# Fitting a minibinder to dihydroneopterin aldolase

The target was dihydroneopterin aldolase from Actinomycetes, an enzyme of folate biosynthesis. The site was a largely helical surface with adjoining loops, which a 63-residue minibinder faced with its three strands.

Target sequence: MTADLTGALLGTNADLVTLTGVSAVGHHGVFAHEKRDGQTFVVDVTCRLRRPAREDRLETTVDYGALAGQVVALIEGGPYDLIETLADVIADACLAQPLVDAAVVTVHKPEAPMPVRVADAAVTVARVR

Starting binder: SREKIVKNLRKILGISEEELKGKIQIKPSKTYPGQWYLIIINYKAGRPLVRTLSEEEAEKILQ

Predicted structure:
């Protein structure tokens, strides 16, 4: 899951803030039962900071507690037909923060209705400013 | 009432007219009882606004 971000870190002097496993119930999906009943979505977010945190001050970095709250709000919002759309909206919310110049977002839909057994279905989007 | 909600968001929260051009969603949090969410998504601007509201704030905005 993190291999792409390792390459980015090695190529820059950039700090990353990562939230793993932010979960809530959402109603995203194309099927009526998904929109009616909902299901659990799990989100991983990595934000690349424009500058390293300075002087041990919160305003010099991303408030990851507030970011986690925003991710939960977006999972509970919409709904959207595609988890790609949810991932895009979450990435855009990350980039709305001035200190964030790249975001990688994975949305997991582990209960997705599937014709075969899979352990997970997920979409990863990456956005660079 | 979209116009009323927009007026209240500007007055109560100081949110700019540009930020308010998106799709506005105000709903109670299922995860955190007693909290509400304000979500504004403007696909053209690419900058969603996502914040929490108290129940009191949500009531004033929705009046």
């Amino acid at each position: 899951m993190t291999a792409d971000l390792t390459g980015a870190l090695l190529g820059t002097n950039a700090d990353l803030v990562t939230l793993t496993g932010v979960s809530a119930v959402g109603h995203h999906g194309v099927f009526a039962h998904e929109k009616r009943d909902g299901q659990t979505f799990v989100v991983d977010v990595t934000c690349r900071l424009r500058r390293p945190a300075r002087e041990d001050r919160l305003e010099t970095t991303v408030d990851y507690g507030a970011l986690a709250g925003q991710v939960v709000a977006l999972i509970e919002g919409g709904p959207y037909d595609l988890i790609e759309t949810l991932a895009d909206v979450i990435a855009d919310a990350c980039l709305a923060q001035p200190l964030v110049d790249a975001a990688v977002v994975t949305v997991h839909k582990p209960e997705a209705p599937m014709p075969v057994r899979v352990a997970d279905a997920a979409v990863t989007v990456a956005r660079v400013r | 009432s979209r116009e009323k909600i927009v007026k209240n968001l500007r007055k109560i929260l100081g949110i700019s007219e540009e930020e308010l051009k998106g799709k506005i969603q105000i709903k109670p949090s299922k995860t955190y009882p007693g909290q509400w969410y304000l979500i504004i998504i403007n696909y053209k601007a690419g900058r969603p606004l996502v914040r929490t509201l108290s129940e009191e704030e949500a009531e004033k905005i929705l009046q």

All structures and effects of substitutions were inferred by computation rather than measured.

Initially, the binder's first strand and the loop after it hydrogen-bonded to the target around Glu76. Its second strand lay against target Ala73 and Val89, and its third reached target Leu74 and Ala93. Each binder variant was made from, and compared with, the best design so far, called the parent sequence.

## The second strand and the loop beyond it

With phenylalanine in place of Tyr43, the predicted verdict for binding was improvement. The tyrosine in this loop had only grazed target Tyr80, Thr85 and Val89, whereas phenylalanine packed against them. Losing the hydroxyl probably let the ring settle into this largely nonpolar patch. The substitution was kept.

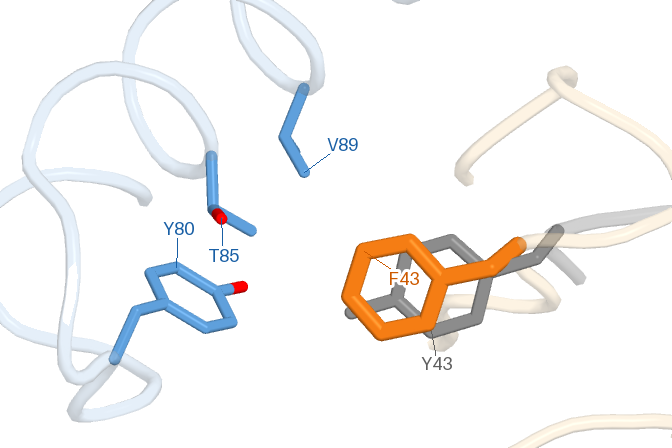
Phenylalanine (orange) in place of Tyr43 (gray), with target Tyr80, Thr85 and Val89 (blue). Dashes in these pictures mark polar contacts in a single prediction; the text counts only contacts that most of the models share.

For tyrosine in place of Ile39, the affinity forecast was a decline. Like isoleucine, this second-strand tyrosine rested on target Ala73, and it added a hydrogen bond to that residue's backbone and contact with target Gly77. However, the binder shifted, and despite gains elsewhere, its Gln25 lost hold of target Gly77 and Gly78. The ring may have been too bulky for the original arrangement.

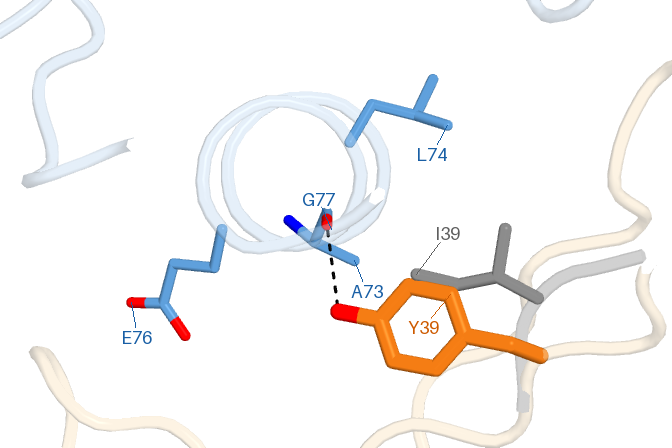
Tyrosine in place of Ile39, with target Ala73 and Gly77.

Given leucine in place of both Phe43 and third-strand Pro48, the design ended up a far weaker predicted binder. Phenylalanine had covered the patch around target Val89, and proline had met target Asp92 and Ala93. The variant could not be placed reliably, and neither substitution could be blamed alone.

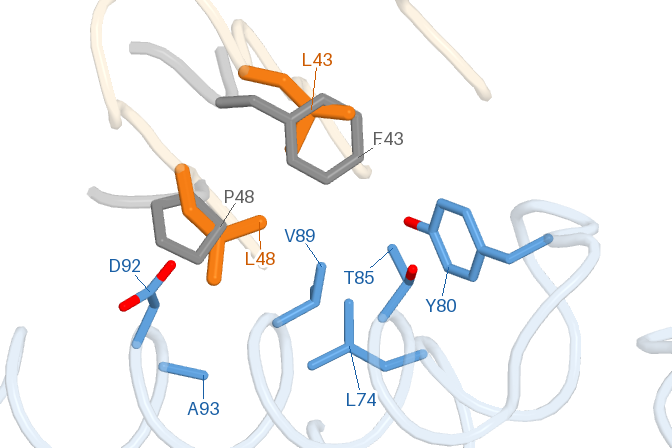
Leucines in place of Phe43 and Pro48, with target Tyr80, Val89 and Ala93.

## Around target Glu76 and Val89

The variant with histidine in place of Lys27 was compared with the parent sequence, and its modelled binding was judged worse. This first-strand lysine had hydrogen-bonded to the backbone of target Glu76. Histidine merely lay against target Glu76 and Gly77, perhaps too short to make the same bond.

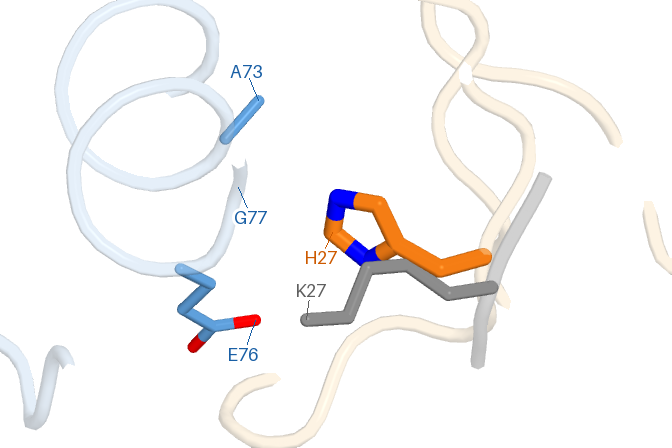
Histidine in place of binder Lys27, with target Glu76 and Gly77.

When proline was introduced in place of Lys30, the computed verdict was impaired binding. Proline touched target Glu76, but loop positions 30 and 31 lost their backbone hydrogen bonds to it. Proline lacks an amide hydrogen and restricts backbone shape, which plausibly explained the losses. A new bond from binder Tyr37 to that glutamate apparently did not compensate.

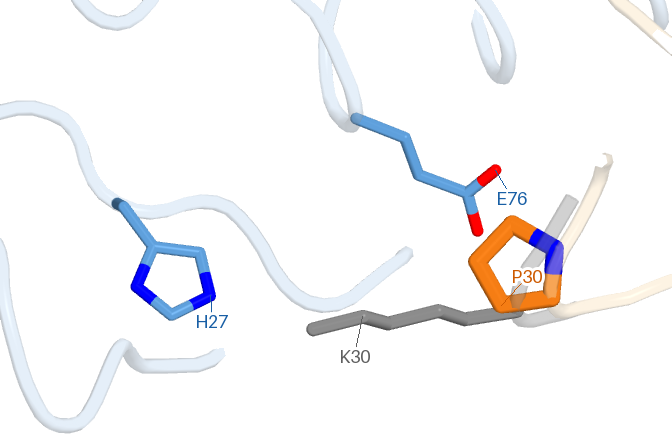
Proline in place of Lys30, with target His27 and Glu76.

Predicted affinity with phenylalanine in place of Tyr32 and leucine in place of Ile41 showed no real departure from the parent sequence, which was retained. Either ring at loop position 32 only brushed target Val72, while leucine loosened the second strand's contact with target Val89. Binder Phe43 also lost some packing, possibly offset by binder Arg47 reaching target Leu95 and Ala96.

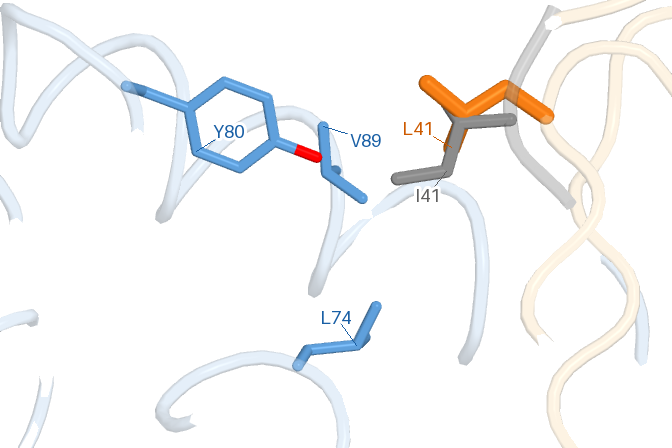
Leucine in place of Ile41, with target Tyr80 and Val89.

## Across the face of the sheet

Putting phenylalanine in place of Gln25 left a far weaker binder in the prediction. This first-strand glutamine had lain against target Gly77 and Gly78, hydrogen-bonding to the latter's backbone. No dependable complex emerged, but exposed backbone probably suited an amide better than a ring unable to make that bond.

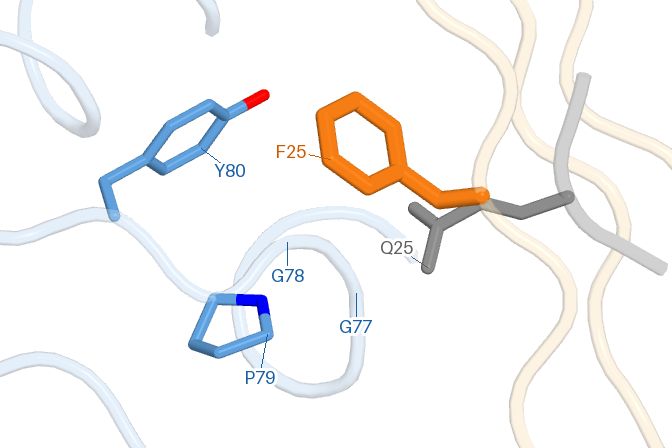
Phenylalanine in place of Gln25, with target Gly77 and Gly78.

Set against the parent sequence, alanine in place of Ile41 was judged far worse for predicted binding. Isoleucine had reached target Val89, and a methyl group was presumably too small to fill that space, although the variant's placement was uncertain.

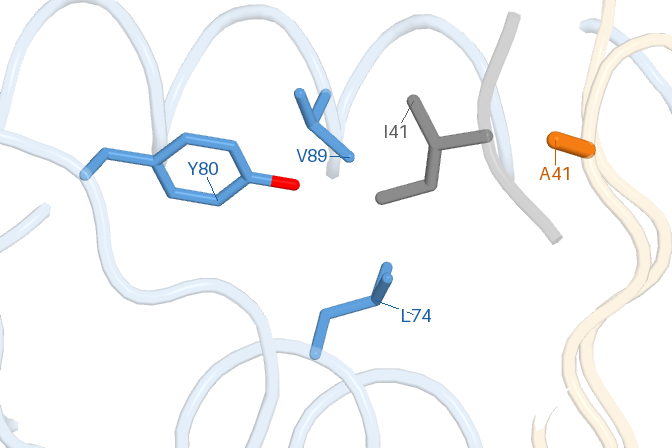
Alanine in place of Ile41, with target Leu74, Tyr80 and Val89.

With serine in place of Ile41, the modelled verdict was severe impairment, again without a trustworthy arrangement. Serine is both small and polar. Together with the alanine and leucine variants, this suggested a need for hydrophobic bulk opposite target Val89.

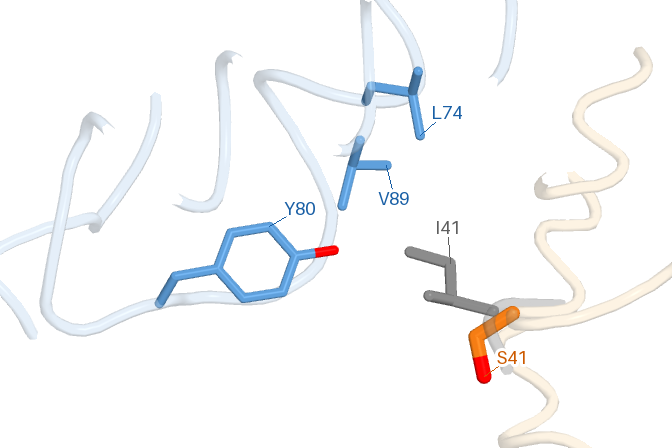
Serine in place of Ile41, overlaid on the parent's pose, with target Leu74, Tyr80 and Val89.

The affinity forecast for arginine in place of Tyr37 and valine in place of Ile39 was a steep decline. Both original second-strand residues had rested on target Ala73, with tyrosine also meeting target Glu76. Added charge or reduced packing might have been responsible, but the paired change and an unreliable structure left the cause open.

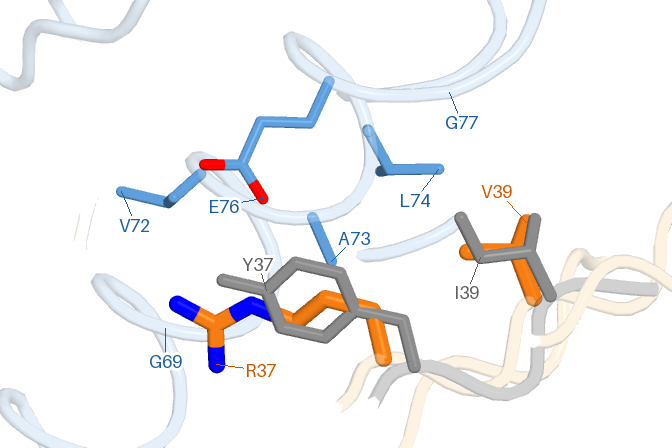
Arginine in place of Tyr37 and valine in place of Ile39, with target Ala73 and Glu76.

With valine in place of Pro48, the design ended up a stronger predicted binder. Valine preserved proline's contacts with target Asp92 and Ala93 and added target Leu74 and Val89, although some packing was lost elsewhere. Its branched, nonpolar side chain favors strands and probably suited this hydrophobic surface. Val48 joined Phe43 in the parent sequence.

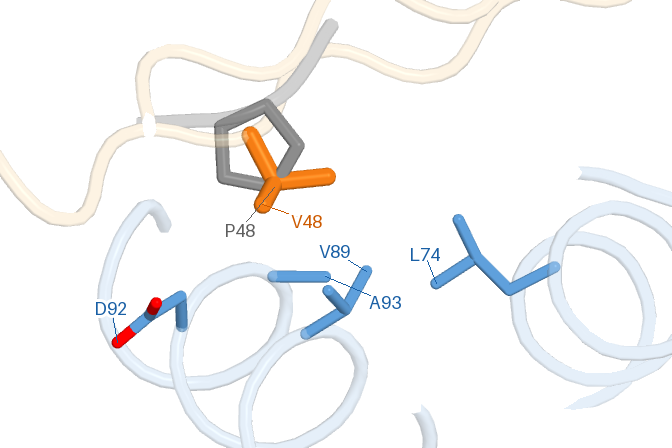
Valine in place of Pro48, with target Leu74, Val89, Asp92 and Ala93.

## Along the helix bearing target Ala73

A variant with histidine in place of Ser29 and leucine in place of Tyr37 was judged far worse in computed binding. The first-strand serine had scarcely reached target Glu76, whereas tyrosine had covered target Ala73 and Glu76. Losing that ring was a plausible cause, but the binder's position was unresolved and histidine could also have contributed.

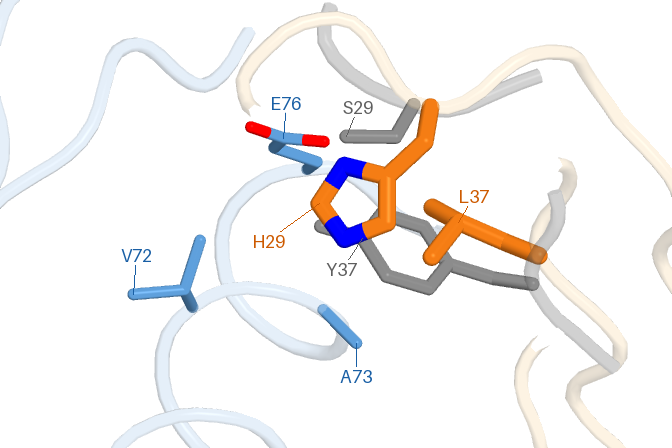
Histidine in place of Ser29 and leucine in place of Tyr37, with target Ala73 and Glu76.

When methionine stood in place of Ile39 and isoleucine in place of Phe43, the predicted verdict was essentially no change. Methionine packed against target Ala73, Leu74 and Gly77, which Ile39 had only skimmed, while position 43 slackened against target Val89. Gain and loss may have cancelled, and neither substitution was kept.

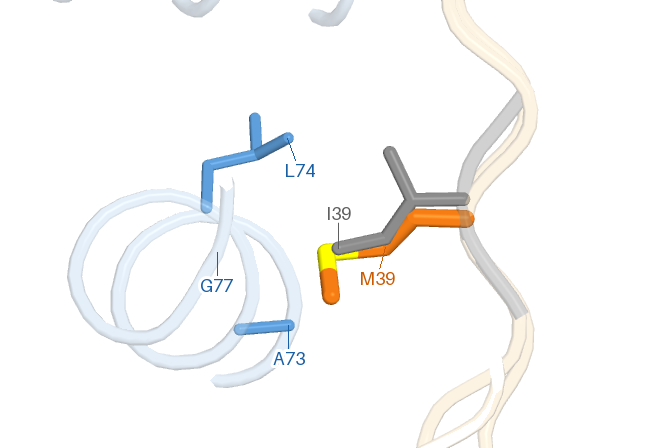
Methionine in place of Ile39, with target Ala73, Leu74 and Gly77.

Expected affinity with tyrosine in place of Gln25 and threonine in place of Val50 showed a sharp decline. The pair removed the amide bonded to target Gly78 and put a hydroxyl where the third strand had met target Gln70 and Leu74. Either could have hurt, and no credible complex was available to distinguish them.

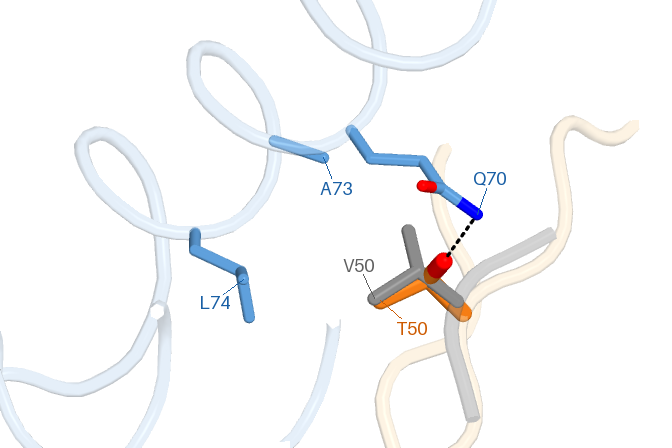
Threonine in place of Val50, with target Gln70 and Leu74.

Given phenylalanine in place of Tyr37, the design was predicted to bind much like the parent sequence. The ring stayed on target Ala73 and traded target Glu76 for Val72. Binder Ser29 gained a hydrogen bond to target Glu76, while binder Lys30 lost one to target His27. The hydroxyl seemed dispensable here, but tyrosine was retained.

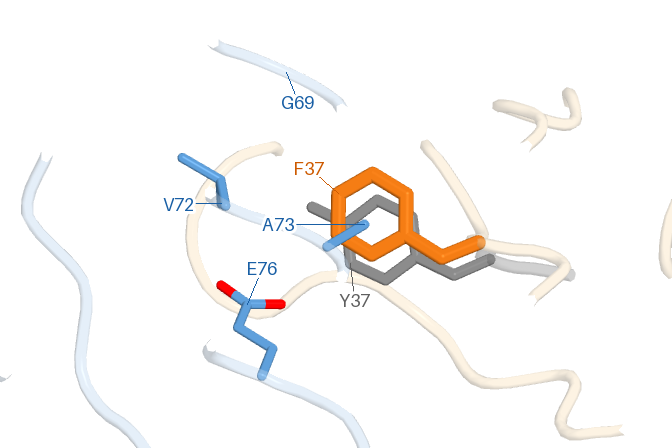
Phenylalanine in place of Tyr37, with target Val72, Ala73 and Glu76.

The variant with valine in place of Pro28 and leucine in place of Ile39 was judged far worse for modelled binding. First-strand Pro28 had made only glancing contact with target Glu76, as had Ile39 with target Ala73, Leu74 and Gly77. The variant could not be positioned with confidence, and these contacts did not explain the loss.

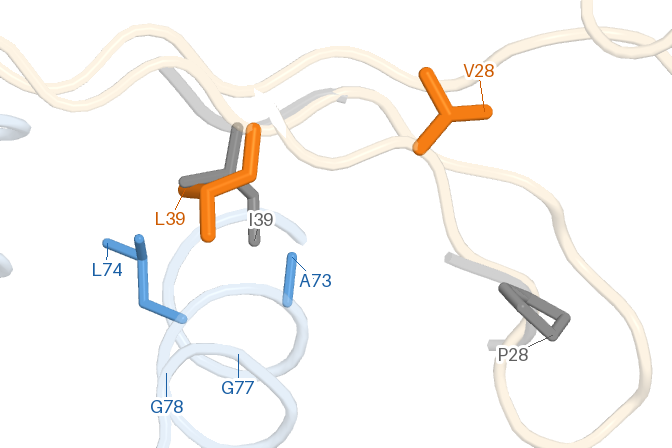
Valine in place of Pro28 and leucine in place of Ile39, overlaid on the parent's pose, with target Ala73, Leu74 and Gly77.

With tyrosine in place of Ser29 and phenylalanine in place of Tyr32, the predicted verdict was improved binding. Where serine had hardly touched the target, Tyr29 covered target Val72 and Ala73 and hydrogen-bonded to the backbone of target Gly69. Phe32 closed onto target Val72, and binder Tyr37 gained a bond to the backbone of target Glu76 as binder Lys27 lost its own. The rings probably suited the helix's small nonpolar side chains, although neither substitution was tested alone. Both were kept.

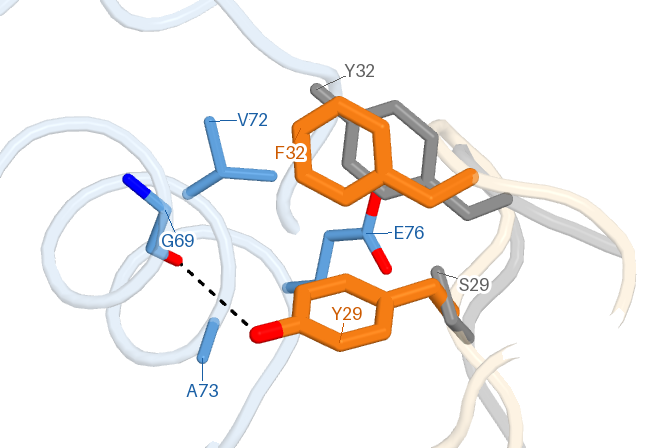
Tyrosine in place of Ser29 and phenylalanine in place of Tyr32, with target Gly69, Val72 and Ala73.

## The whole interface

The best design combined Tyr29, Phe32, Phe43 and Val48. Its interface was modelled with confidence, and its predicted binding was far better than the starting binder's.

Final binder: SREKIVKNLRKILGISEEELKGKIQIKPYKTFPGQWYLIIINFKAGRVLVRTLSEEEAEKILQ

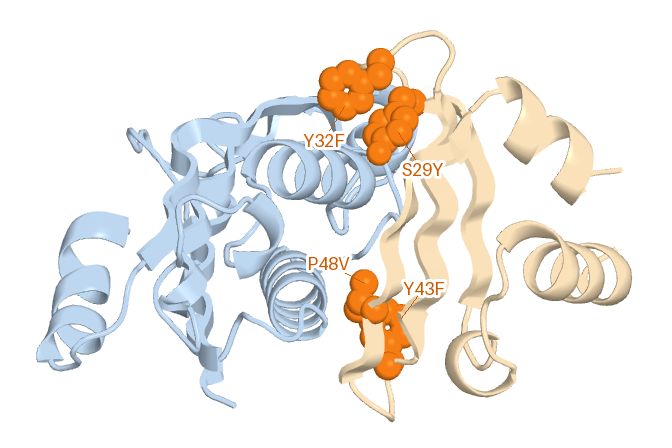
The final complex, with the target pale blue, the binder pale orange and the substituted side chains as orange spheres.

The predictions favored hydrophobic packing around target Val89, supplied by a bulky aliphatic residue at binder position 41, phenylalanine at 43 and valine at 48. Along target Val72, Ala73 and Leu74, they favored aromatic rings at binder positions 29, 32 and 37, beside nonpolar Ile39 and Val50. They also favored polar partners for target Gly78 and Glu76, namely binder Gln25 and the loop at Lys30 and Thr31.

The predictions argued against small residues at binder position 41, aromatic rings at 25 or 39, histidine at 27 and proline at 30.